# Shaping a minibinder against a RecA-family ATPase

The starting design is a 92-residue minibinder that lays its β-sheet across a loop-rich surface of its target, a RecA-family ATPase from Bifidobacterium.

The target sequence, possibly one domain of the protein: MTDKVTSYHQARLIVEKLEHGMPTSPEGGEDNEYYAVPMAPDFVQDDDCAWFVNKKTGKAERLFSAPFAPAGPGNMYYRDFKDVRDTEGE

The starting design: SPRMDELYRKAERVKAAYLAELERHAEYYKIIDHDIAPDPDDPNAMLVRIMVRLRRPDPALVELLAELFPEATLEPKRVVGRDYVQITRKIG

The binder's first two strands cover the target's Pro67 and Phe68. Its third and fourth strands, with the loop between them, reach the target's Met76, Tyr77 and Phe81, while binder arginines pair with nearby acidic residues.

All structures and binding effects here are computed, so experiments might tell a different story. Each mutant is compared with the parent sequence, meaning the best design so far, and a substitution is carried forward only if it comes out ahead.

## The hairpin and the first helix

What does V80Q do in the binder's loop, where Val80 nestles against the target's Gly28, Met76 and Phe81? The mutant comes out behind in the prediction, with no reliable placement on the target. In this sequence context, a longer, polar side chain may be hard to accommodate.

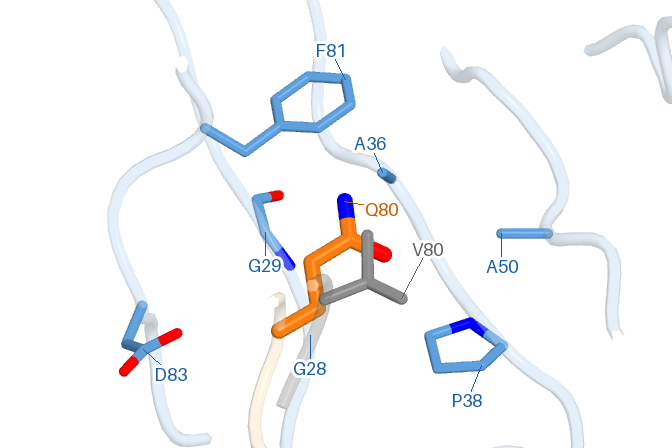
V80Q overlaid on the parent's pose, with the old side chain gray, the new one orange, and target residues including Gly28, Ala36 and Phe81 blue. These views use one predicted model apiece and draw its polar contacts as dashes; the description keeps to bonds found in a majority of the models.

Does Y28H matter, given that Tyr28, in the binder's first helix, has no lasting contact with the target? Predicted affinity is about the same. His28 makes none either, and new contacts elsewhere, including a salt bridge from binder Lys30 to target Asp48, bring no clear benefit.

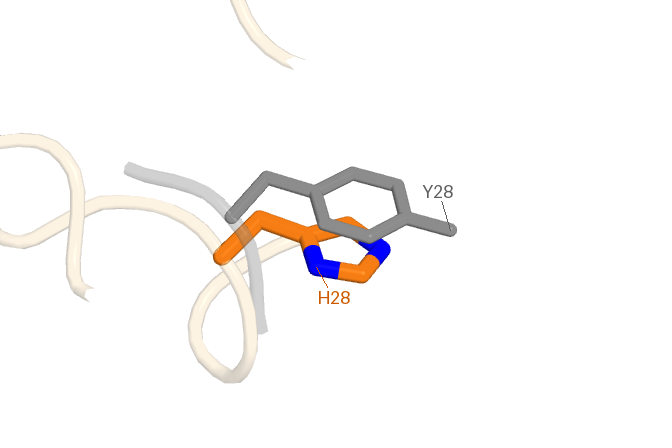
Y28H, with no target residue near enough to draw.

On the binder's fourth strand, Arg82 touches the target's Pro38, hydrogen-bonds to its Met39 backbone and forms a salt bridge with its Asp48. How does R82F fare? It finishes level in the prediction. Phe82 rests on the target's Pro38 and Pro41, and this nonpolar contact may offset the lost polar ones.

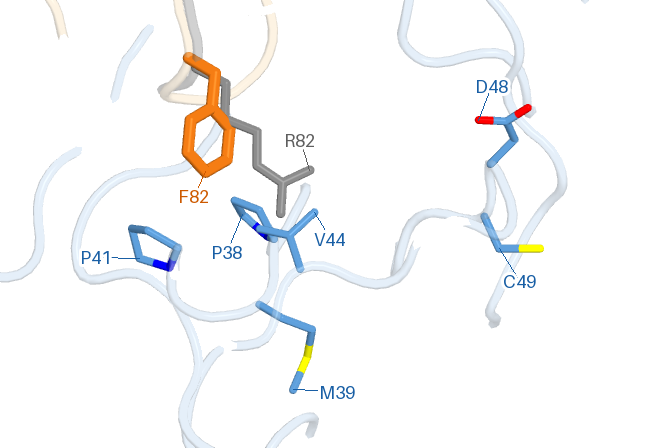
R82F beside the target's Pro38, Met39, Pro41 and Asp48.

## The sheet facing the target's Phe68 and Tyr77

What happens when D35S shortens Asp35, which sits on the binder's first strand against the target's Phe68? Predicted affinity is lower, and the bound arrangement becomes uncertain. Serine may be too small to preserve the contact with the ring.

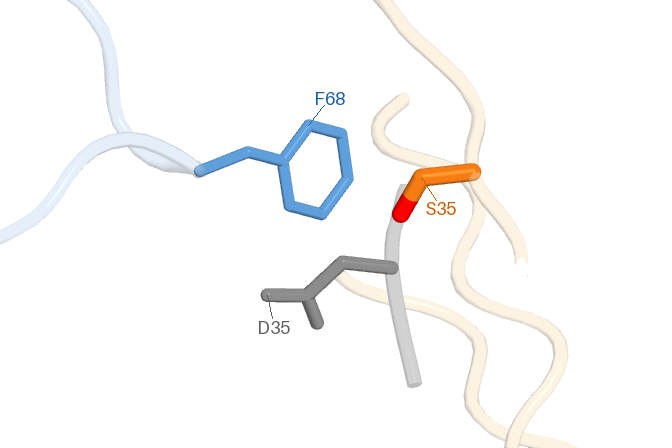
D35S next to the target's Phe68.

Met51, on the binder's second strand, lies against the target's Pro67 and Phe68. What is the effect of M51E? The substitution is predicted to destabilize the complex, and no dependable pose emerges. A likely reason is the cost of stripping water from a carboxylate to press it against nonpolar rings.

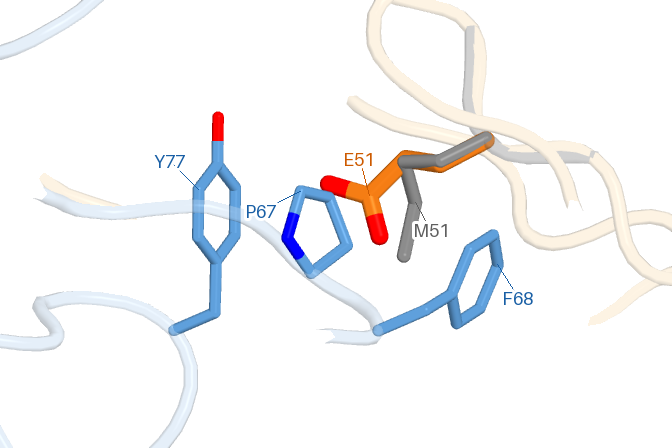
M51E overlaid on the parent's pose, near the target's Pro67, Phe68 and Tyr77.

How does the binder's third strand respond to V79A, which trims a valine touching the target's Met76 and Tyr77? The prediction hardly moves. Ala79 only grazes the target's Met76, but binder Met51 now reaches target Tyr77, perhaps making up the difference.

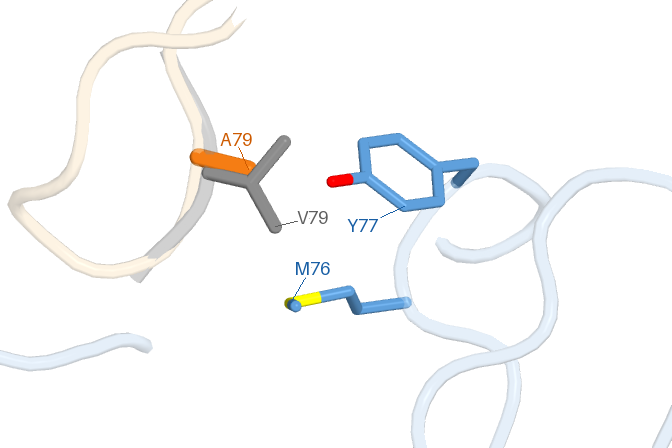
V79A beside the target's Met76 and Tyr77.

What if M51H puts a ring where the binder's methionine meets the target's Pro67 and Phe68? This mutant falls behind in the prediction and cannot be placed with confidence. Histidine and glutamate are both more polar than methionine, suggesting that the patch prefers a flexible, greasy partner.

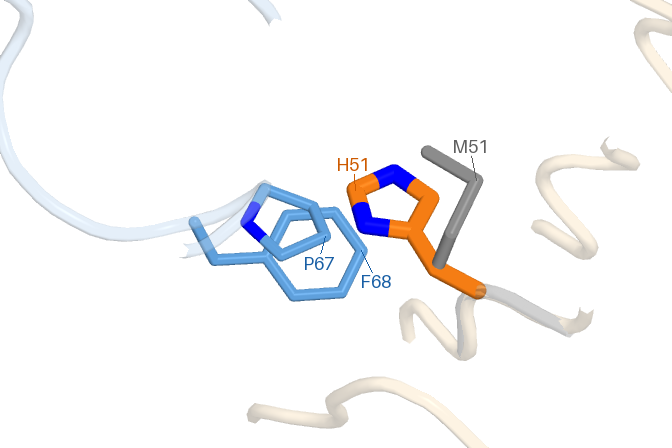
M51H overlaid on the parent's pose, by the target's Pro67 and Phe68.

## Charged side chains along the strands

Arg78, on the binder's third strand, forms salt bridges with the target's Glu27 and Asp83. Where does R78V leave the design? Its predicted affinity is lower, with no well-defined complex. Valine has neither the charge nor the reach to engage those acids, which probably explains the loss.

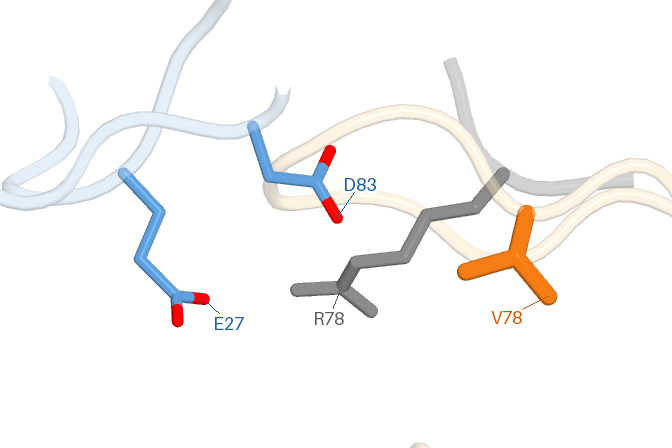
R78V overlaid on the parent's pose, facing the target's Glu27 and Asp83.

What comes of D33L, when Asp33 on the binder's first strand touches the target's Pro67 and Phe68 and hydrogen-bonds to the latter's backbone? It is predicted to destabilize the complex, leaving the pose in doubt. Leucine might suit the rings, but its side chain cannot accept a hydrogen bond, and that may matter more.

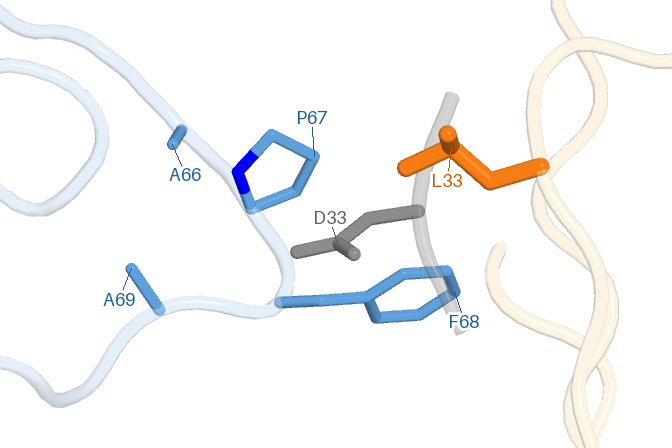
D33L alongside the target's Ala66, Pro67, Phe68 and Ala69.

How does R82P compare with the binder's arginine, which contacts the target's Pro38, Met39 and Asp48? It comes out behind in the prediction, without a trustworthy pose. Since phenylalanine is tolerated here, lost charge is an unlikely sole cause. Proline restricts the backbone and lacks an amide hydrogen, so it may distort the strand.

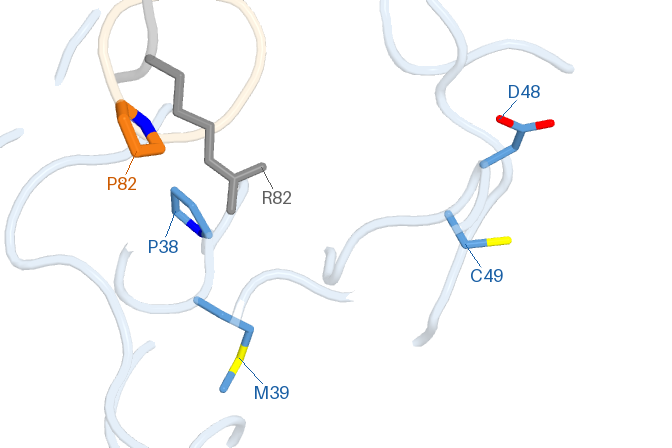
R82P near the target's Pro38, Met39 and Asp48.

The binder's Lys77 sits on the third strand without steadily touching the target. Does K77V change anything? Predicted affinity stays much the same. Valine makes no persistent contact either, consistent with a position that contributes little to the interface.

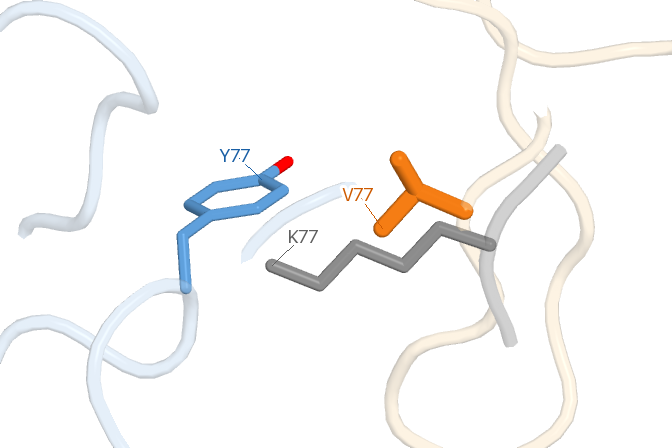
K77V on the binder, shown with the target's Tyr77.

What about D33Y, which replaces the binder aspartate lying against the target's Pro67 and bonded to its Phe68 backbone? Predicted affinity drops, and the binder's placement is unclear. Tyrosine can form hydrogen bonds, but its hydroxyl lies much farther out. Like leucine, it probably cannot reproduce aspartate's short link to the backbone.

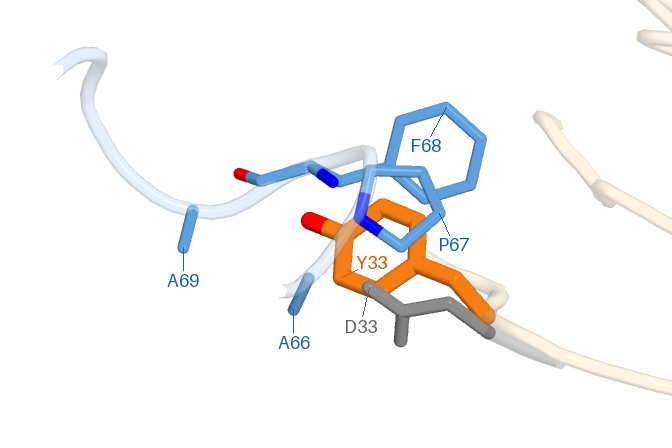
D33Y overlaid on the parent's pose, beside target residues including Pro67 and Phe68.

And how does D35F do, swapping the binder aspartate beside the target's Phe68 for another aromatic ring? The mutant trails the parent sequence in the prediction. With no convincing pose, there is no evidence that the rings stack, and the larger side chain may simply fit poorly.

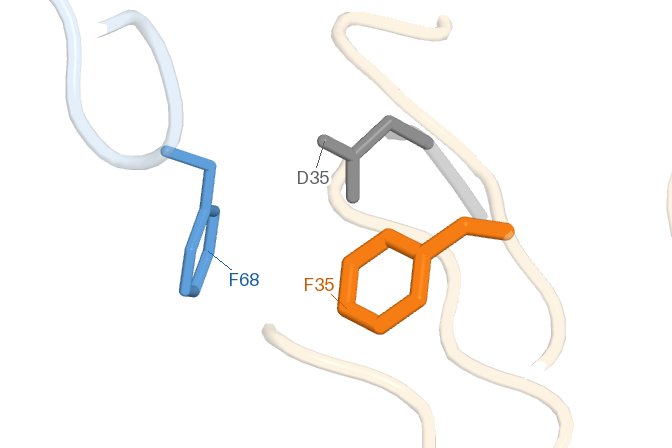
D35F next to the target's Phe68.

## Across the sheet and back to the loop

Tyr84, on the binder's fourth strand, touches the target's Asp48 and Tyr77 and hydrogen-bonds to that aspartate. What does Y84E do? It is predicted to stabilize the complex and becomes part of the parent sequence. Glu84 gives up the target's Asp48 but stays against its Tyr77, now with a hydrogen bond. A carboxylate is a good acceptor for a tyrosine hydroxyl, and removing the bulky ring may also let the surfaces settle differently.

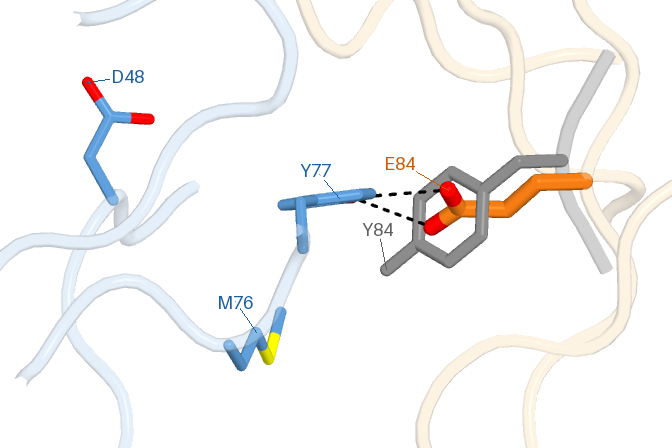
Y84E among the target's Asp48, Met76 and Tyr77.

With Glu84 in the binder, what follows from D35L at the aspartate touching the target's Phe68? Predicted affinity is lower. Leucine still meets the ring, so the contacts do not explain the result. Serine, phenylalanine and leucine all remove the negative charge, hinting that aspartate contributes more than shape.

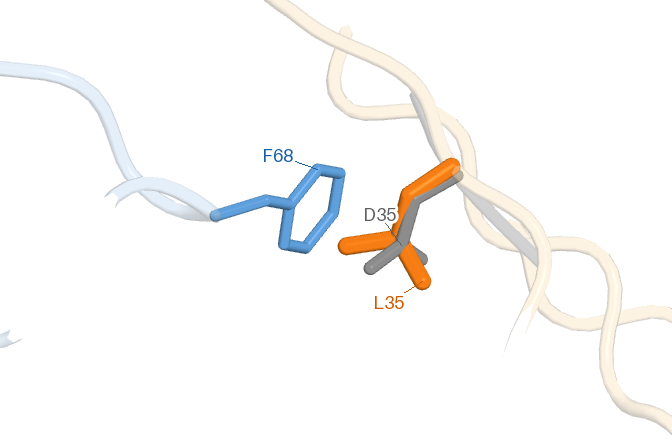
D35L beside the target's Phe68.

How does Y28H behave in this parent sequence, where the binder's Tyr28 still has no regular partner on the target? The prediction is essentially unchanged. His28 also stays out of the interface, and the tyrosine is retained.

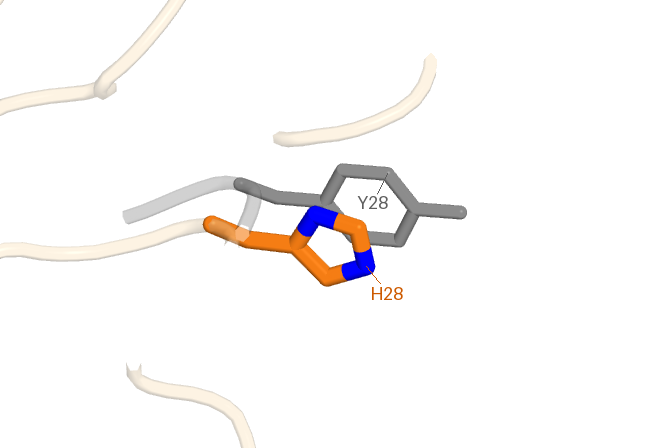
Y28H, with no target residue within drawing distance.

The binder's Val80 now contacts the target's Gly28, Ala36, Pro38, Met76 and Phe81. What does V80Q do in this setting? It comes out far ahead in the prediction and is kept. The pose shifts, and Gln80 lies against the target's Ala36, Phe52 and Phe81 while hydrogen-bonding to its Met76 backbone. Binder Arg53 also gains a hydrogen bond to the target's Met39 backbone and a contact with its Pro41.

The shift has apparent costs: binder Lys30 and Ile32 lose contacts, and binder Asp33 gives up its backbone hydrogen bond and approaches the target's like-charged Asp48. Only Y84E separates this mutant from the earlier V80Q, so the predicted benefit depends on binder position 84. Perhaps replacing that tyrosine allows a pose in which glutamine's amide finds a partner.

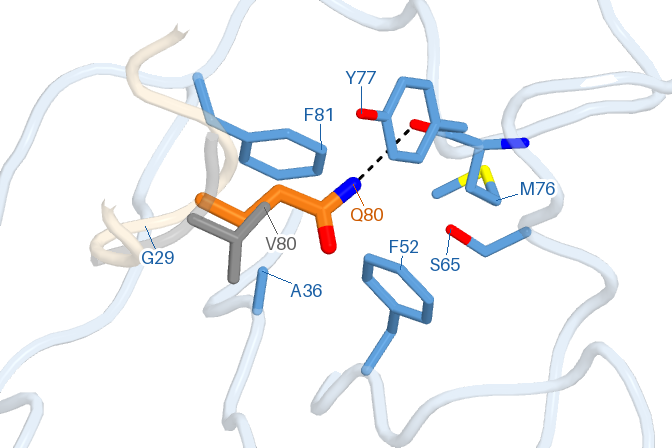
V80Q among target residues including Ala36, Phe52, Met76 and Phe81.

## The whole interface

The best design overall is Y84E+V80Q, with far higher predicted affinity than the start and a confidently modelled interface.

Its sequence: SPRMDELYRKAERVKAAYLAELERHAEYYKIIDHDIAPDPDDPNAMLVRIMVRLRRPDPALVELLAELFPEATLEPKRVQGRDEVQITRKIG

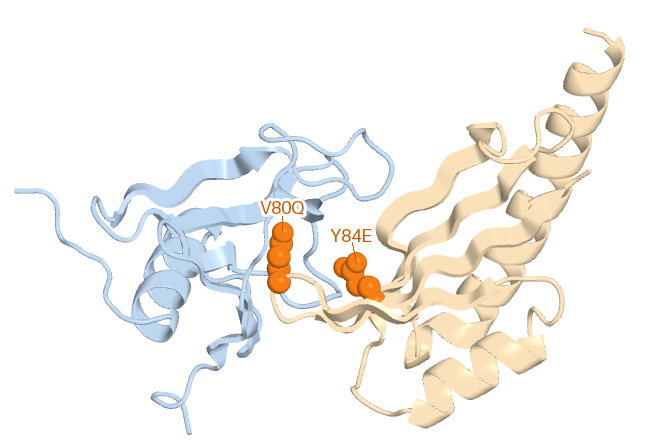
The final complex, with the target pale blue, the binder pale orange and the side chains that differ from the start as orange spheres.

The predictions favor a sheet that surrounds the target's Phe68 with binder Asp33, Asp35, Arg49, Met51 and Gln86. Methionine is preferred at 51 over the polar alternatives tried, yet 33 and 35 do best as aspartate, so a nearby aromatic ring is not reason enough to add hydrophobic bulk. The target's acids are met by binder arginines: Arg78 pairs with target Glu27 and Asp83, and Arg55, untested by substitution, pairs with target Asp42.

In the binder's hairpin, the favored combination is Glu84, bonded to the target's Tyr77, with Gln80, bonded to its Met76 backbone. In the backgrounds tested, binder position 82 accepts arginine or phenylalanine, 79 accepts valine or alanine, and the substitutions at 28 and 77 make little difference. The predictions argue against proline at 82, losing the arginine at 78, and introducing glutamine at 80 while 84 is still tyrosine.